# Mutations in a minibinder against a GIN domain protein

## The target and its site

The target was a putative auto-transporter adhesin head GIN domain-containing protein from a Cyclobacteriaceae bacterium, and the sequence used may represent only one domain. The site combined a hydrophobic, helical stretch near the N-terminus with a set of loops bearing aromatic, small polar and charged residues.

Target sequence: MRYYKVCLFFGLVFLVSCNKEGAGCFDKAGNVKTVAVEVPTFTQIDVNSNVDVQLLVDGSDKVEIITGENLISGISLNVEDGVLRIDNLNTCFWSIGYTRPLVKIRNANLLKVLQHGYGNIFSTDTLNINSLSLQVEDASGGIDLLINANTIRLVSNALGAITLKGRCANLFASHAWGDGILYAKDLIVGDCSMTQSGSNRMELNVLNELQGSINNFGDVYLFGQKPATISVDLTSQGKIIEQY

Starting binder, 94 residues: GMDELFMKFLERAEEDSEYLREVLKKYPNRLLDEMAGQAVAEMLEKKDEEKLKKFKELLAEIAEKNPDDEEIQRFVFRKTEVFKREVKQYERRQ

Folding the sequences together gives this model.
Amino acid sequence: MRYYKVCLFFGLVFLVSCNKEGAGCFDKAGNVKTVAVEVPTFTQIDVNSNVDVQLLVDGSDKVEIITGENLISGISLNVEDGVLRIDNLNTCFWSIGYTRPLVKIRNANLLKVLQHGYGNIFSTDTLNINSLSLQVEDASGGIDLLINANTIRLVSNALGAITLKGRCANLFASHAWGDGILYAKDLIVGDCSMTQSGSNRMELNVLNELQGSINNFGDVYLFGQKPATISVDLTSQGKIIEQY
Amino acid sequence: GMDELFMKFLERAEEDSEYLREVLKKYPNRLLDEMAGQAVAEMLEKKDEEKLKKFKELLAEIAEKNPDDEEIQRFVFRKTEVFKREVKQYERRQ
């Protein structure tokens, strides 16, 4: 679906240039294949470049590459110091028939997810996990999780959005910089501590305690019900906006 | 490549703010960031200093022409951050 929109964008916006620049970029990806990859033990992932990642935490640990057969060799998976670094070294992902490669990761001991690329890190099943740290850095790729946890810590320091659905007892949410949105209206949170220093909004659903600060133009939207206590310092123009 | 396509987009966006507004309504910022990132990466690999300079100049001109348009200002901010990111990644590889 994403690549259909890119093709339509070129067709609507860049018709005059659509054939010459893309000659090397129209190389075929080949038939989609699934390749299992053996990697050393890891507890963190660092997702770089144009690659999608699907996360699972149940079952036996496994890492798979799912992409066109001609793109598999361009997917780099390296573990150093317990961190799985994922890179897509293929170019010209804009071509017709080129779907962003997928790395499917099943890991029962996952502690941290870093998004440094332009793809999406997502789950399709609910992740049942005790604690997870999420970080969006440098680029505009997102994190989109169905999750039940005791603790979630997130830092947004770039442009990518974080979408969380499910529940957690404790949320620590920081927009330290940038223009990313936190979409967490469908994450039922017990206690939330947040720092909103970004330029775009946080959407939250907090049952008990909301505390923290708003230090830039980005607002904090509250959904679901009014938190039992709210203790938020407003040091700039951003506001708390109630949507219940 | 994407460097030529995205530069033509920016040139038209600088010339016609209504065109840019229509593009921003139709396409999410993340997609445009991805395209910009690929374009800048290609300029860096080609060592095309003139295109790199013009990329920044066009963004500044777009922002200057549209001081009160929040979505255009957001577009410019985001593409500036993408440019910085691509330069940083390129330098790490050298």

In the starting model, binder helices 1 and 2 lay against the target's N-terminal stretch, including F9 and F10. Binder helix 3 reached target N50, F93, W94, R100, Y118 and S140, while helix 5 ran past target Y118, D138, L159, W177 and D179.

All structures and outcomes described here were computed, not measured. Each design carried one mutation made on the running best and was compared with it. Mutations always refer to the binder.

## The contact with target L159 and D179

R78L replaced a helix 5 arginine that formed a salt bridge with target D179, lay against target L159 and hydrogen-bonded to its backbone. The design ranked far lower than the start, and no reliable bound model emerged. Leucine can supply hydrophobic contact but neither charge nor a side-chain hydrogen bond, so the loss of the polar interactions was the likely cause.

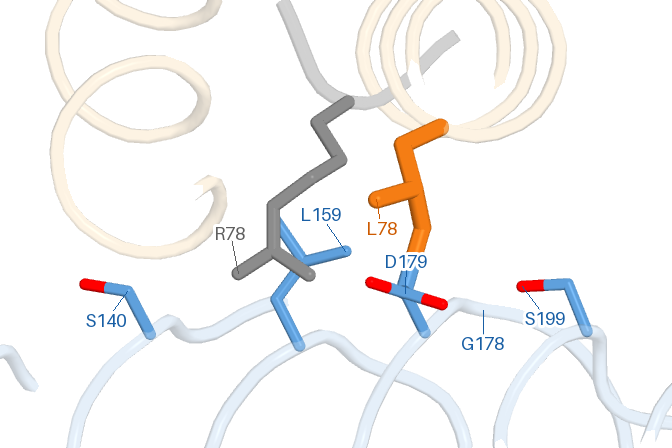
R78L is shown near target L159 and D179, with the old side chain in gray, the new one in orange and target residues in blue. Each close-up shows one of several predicted models, with close polar atoms joined by dashes; the description keeps to bonds found in a majority of the models.

R78N put a short, neutral amide in place of the same arginine, again at its contacts with target L159 and D179. It too underperformed severely in silico, leaving the binder's placement uncertain. Polarity alone was evidently not enough, and both substitutions suggested a need for arginine's reach, its positive charge or both. The starting design remained the running best.

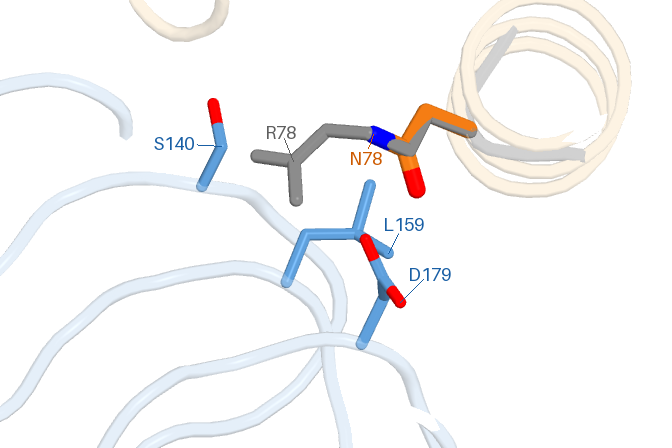
R78N, laid onto the earlier design's pose, is shown with target S140, L159 and D179.

## The aromatic patches and the loop at target Y118

Q38F altered a helix 3 glutamine that rested on target F93 and W94. The ranking was essentially unchanged, and the mutation was not kept. The phenylalanine retained these neighbors and also touched target N50. An aromatic ring is a plausible partner for this patch, but glutamine apparently covered it about as well.

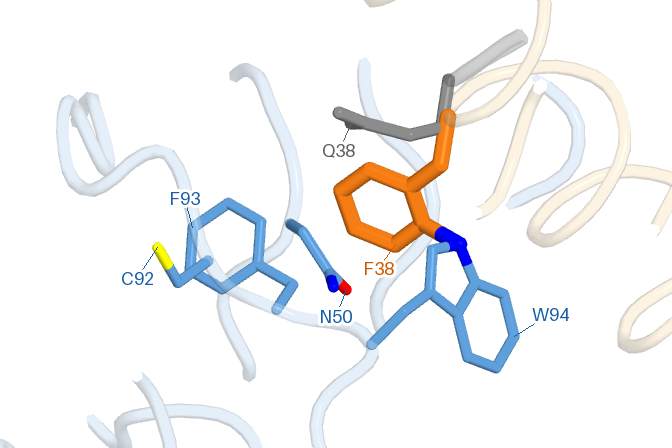
Q38F is shown beside target N50, F93 and W94.

R30Q changed a helix 3 arginine that contacted target S140 and sat close to the like charge of target R100. This design ranked higher and became the running best. The glutamine hydrogen-bonded to target N120 and to the backbone of target Y118 and G119. Elsewhere, binder Q38 gained a hydrogen bond to target W94, and binder V82 met target Y118. The neutral amide probably helped both by relieving repulsion and by pairing with the loop's exposed polar groups.

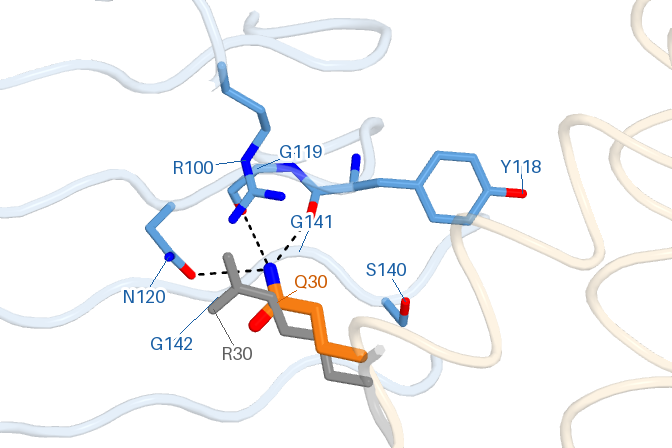
R30Q is shown with target R100, Y118, G119, N120 and S140.

L5F enlarged a helix 1 leucine that, in the running best, leaned on target F14. The modelled interface deteriorated, so leucine stayed. Although the ring reached target F10 as well as F14, the binder shifted. Binder R85 gained a hydrogen bond to the backbone of target D138 but left target A139, and binder V82 lost target Y118. The extra bulk may have been accommodated at the expense of packing farther away.

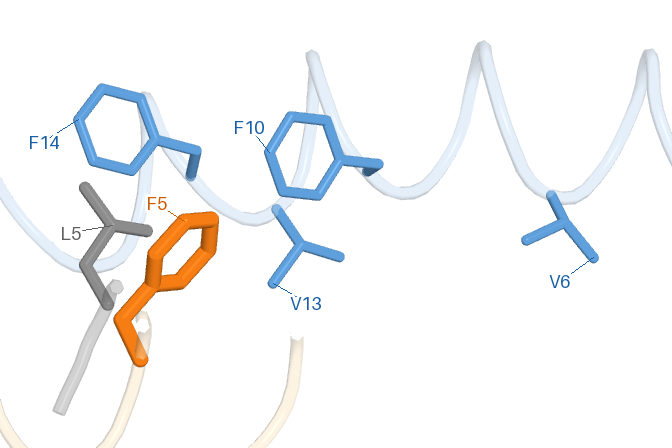
L5F is shown among target V6, F10, V13 and F14.

## Polar positions on binder helices 3 and 5

E81I replaced a helix 5 glutamate that only grazed target L159 and W177. The mutation was predicted to diminish binding sharply, and it yielded no dependable complex. A hydrophobic side chain might have seemed suited to those neighbors, and the glutamate's faint contacts did not explain so large a loss.

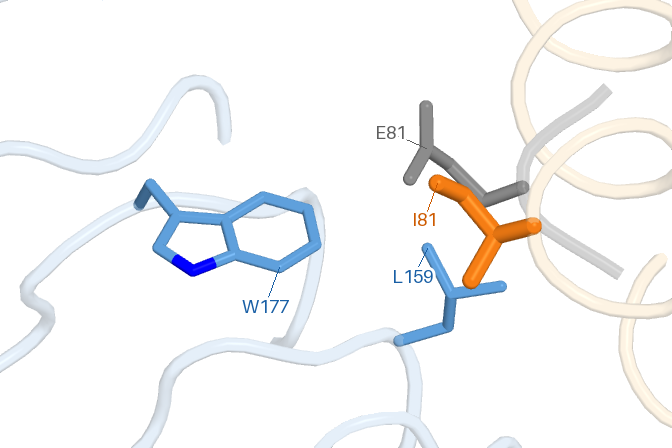
E81I is shown next to target L159 and W177.

Q30V exchanged the glutamine bonded to target Y118, G119 and N120 for a small, branched hydrophobic residue. It underperformed the running best in silico. Valine contacted only target S140, and the binder moved: its E34 stopped packing against target N50, its Q38 lost the hydrogen bond to target W94, and its V82 left target Y118. A new bond from binder R85 to the target D138 backbone did not make up the difference. The result suggested that the amide's hydrogen bonds mattered, beyond simply removing a positive charge.

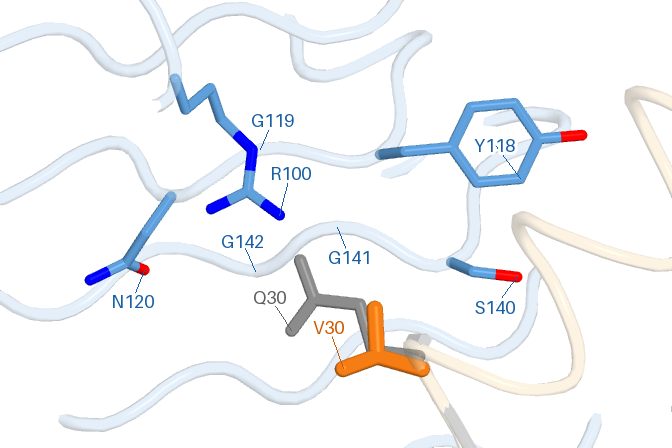
Q30V is shown with target Y118, G119, N120 and S140.

E81L returned to the glutamate at the fringe of target L159 and W177. The design ranked far below the running best and could not be placed on the target with confidence. Leucine suits a helix better than isoleucine does, so isoleucine's branching near the backbone was unlikely to be the whole problem. Both mutations removed a negative charge, which may have mattered more.

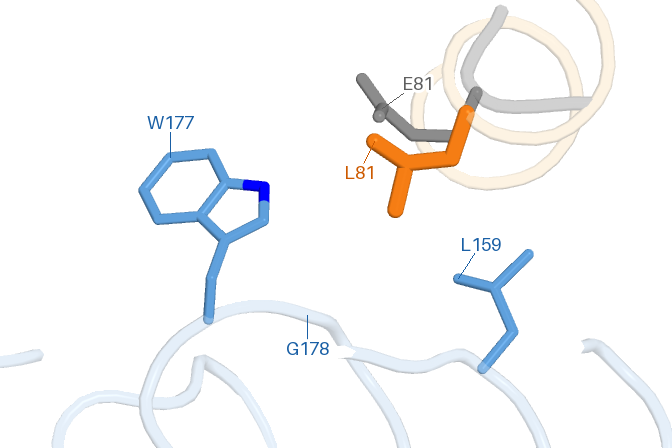
E81L is shown near target L159, W177 and G178.

E34P targeted a helix 3 glutamate that formed a salt bridge with target R100, hydrogen-bonded to target N50 and nestled against N50, W94 and Y118. Predicted binding fell steeply, with no trustworthy bound arrangement. Proline removes the carboxylate and also lacks the backbone NH used in helical hydrogen bonding. Lost contacts and a distorted helix were both plausible causes, and this design could not separate them.

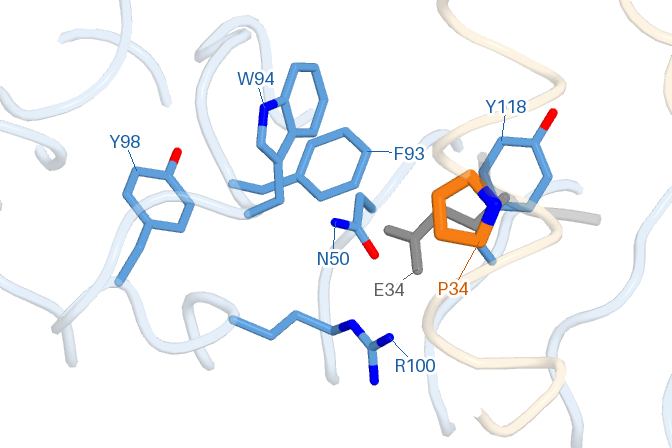
E34P is shown with target N50, W94, R100 and Y118.

E86W substituted tryptophan for the helix 5 glutamate that hydrogen-bonded to target Y118. The design ranked much lower, and its binding mode was unresolved. A carboxylate is a good acceptor for a tyrosine hydroxyl, whereas the bulky indole cannot fill that role and may also have crowded the site. The R30Q design was still the running best.

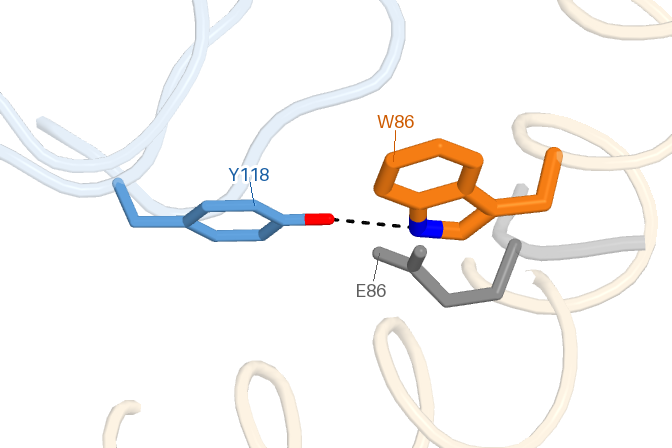
E86W is shown beside target Y118.

K88R modified the helix 5 lysine that formed a salt bridge with target D138. The modelled interface improved, and the mutation was carried forward alongside R30Q. Arginine preserved the salt bridge, while binder R85 gained a hydrogen bond to the backbone of target D138 and binder V82 lost contact with target Y118. The broad guanidinium group may have engaged the carboxylate more favorably. The R85 bond was not a sufficient explanation, since it had also appeared in lower-ranking designs.

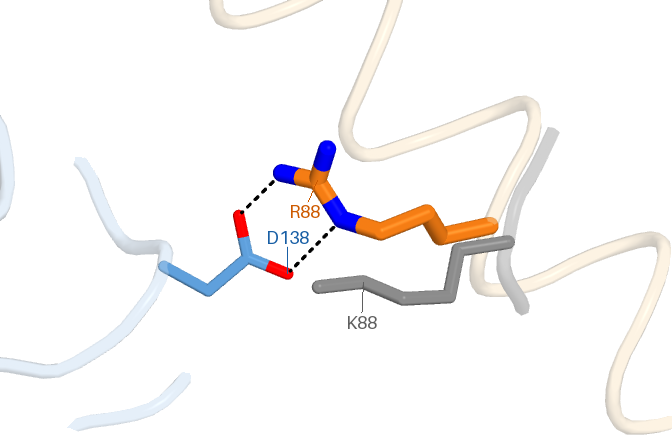
K88R is shown with target D138.

D33E lengthened a helix 3 aspartate that touched and hydrogen-bonded to target S140. It was predicted to boost binding and joined R30Q/K88R in the running best. Glutamate made the same kinds of contact with S140, and binder R78 added a hydrogen bond to the backbone of target D179. The local contacts offered no clear explanation, although glutamate's longer reach and greater helix propensity could have helped.

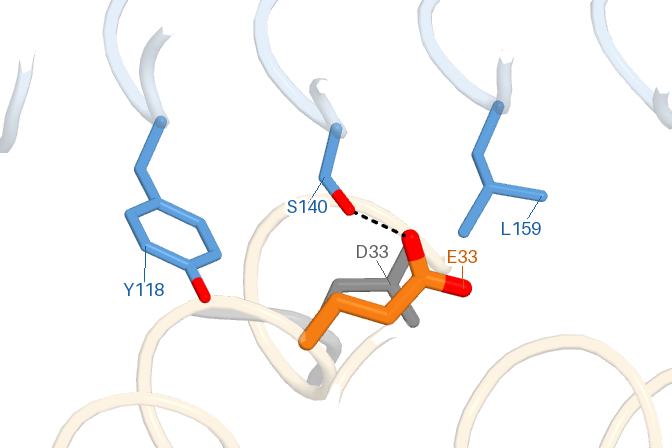
D33E is shown near target Y118, S140 and L159.

E81K reversed the charge of the helix 5 glutamate, which by then packed against target W177. The design fared far worse in silico and gave no credible pose. Isoleucine, leucine and lysine had thus all caused large losses here. One possible reason was that the glutamate balanced the binder's own R78 and R85, about a helical turn to either side, but its contacts with the target did not establish a cause.

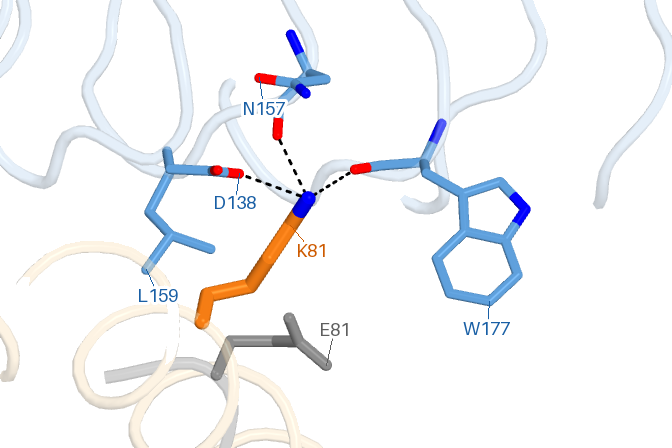
E81K is shown with target D138, N157, L159 and W177.

## Binder helix 1 and the surroundings of target Y118

F9Q replaced a helix 1 phenylalanine that lay against target F10. Predicted binding held about level, and the mutation was not adopted. Glutamine still contacted target F10, suggesting that this position did not require an aromatic ring.

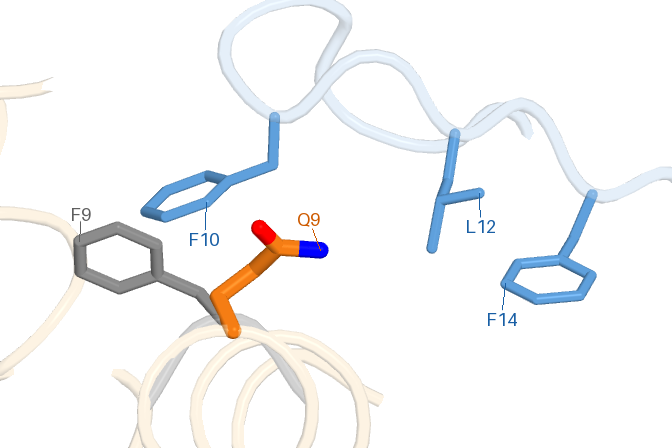
F9Q is shown near target F10, L12 and F14.

E86D shortened the helix 5 glutamate, which now both packed against and hydrogen-bonded to target Y118. The modelled interface deteriorated greatly. Aspartate kept the hydrogen bond but not the packing, and binder R85 lost its bond to the backbone of target H116 while gaining one to Y118. Binder F9 also reached target F14, and binder Y27 bonded to the backbone of target F9. Together with E86W, this suggested that the position needed a carboxylate at glutamate's length, though the contact changes were modest for such a drop.

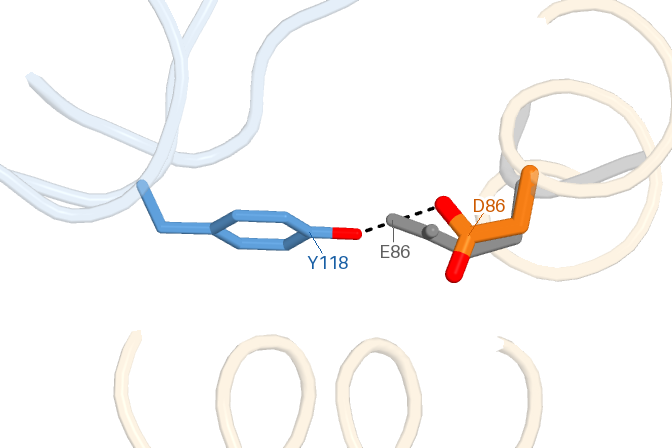
E86D is shown beside target Y118.

Q30Y introduced a large aromatic residue in place of the glutamine that bonded to target Y118, G119 and N120 and rested on target G141. The design ranked lower and was set aside. Tyrosine only brushed target S140 and reproduced none of the hydrogen bonds, while binder R92 came near a like charge. As with arginine and valine, the side chain seemed unable to match the loop as the amide did.

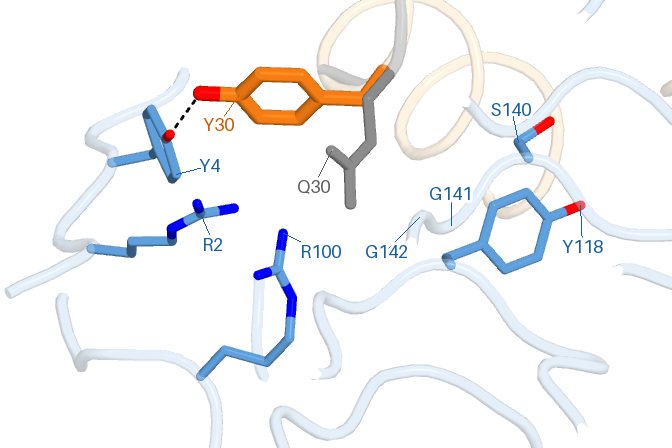
Q30Y is shown with target R100, Y118, S140 and G141.

## The resulting complex and the target's preferences

The best design overall was R30Q/D33E/K88R. It ranked far higher than the start, and its interface was predicted with confidence.

Final binder sequence: GMDELFMKFLERAEEDSEYLREVLKKYPNQLLEEMAGQAVAEMLEKKDEEKLKKFKELLAEIAEKNPDDEEIQRFVFRKTEVFKREVRQYERRQ

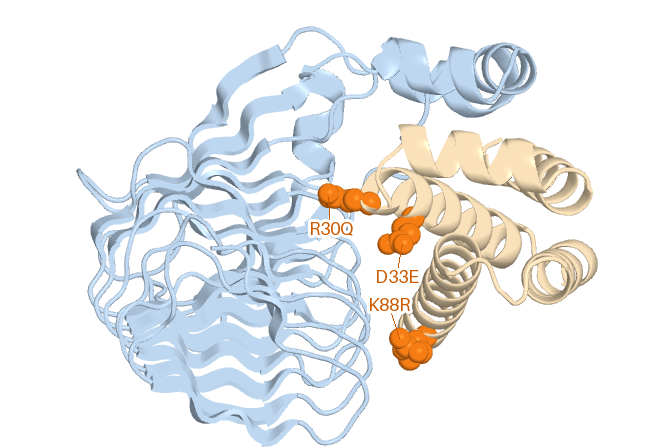
The whole final complex is shown with the target in pale blue, the binder in pale orange and the side chains that differ from the start as orange spheres.

The predictions favored precisely matched polar side chains on binder helices 3 and 5. On helix 3, they favored glutamine at position 30 for the target's Y118–N120 segment, glutamate over aspartate at 33 for target S140, and retaining E34 opposite target N50 and R100, although only proline was tried there. On helix 5, they favored arginine at 78 for target L159 and D179, arginine over lysine at 88 for target D138, and glutamate at both 81, beside target W177, and 86, against target Y118. Binder R74, F77 and R85 also contributed modelled contacts but were not varied.

The contacts with the target's aromatic patches appeared more tolerant: glutamine and phenylalanine ranked alike at binder positions 9 and 38, although leucine was preferred to phenylalanine at 5. The predictions argued against a positive charge next to target R100, proline at binder position 34, shortening R78 or E86, and replacing E81 with a hydrophobic or positive residue. Above all, they disfavored trading a well-placed polar contact for hydrophobic bulk.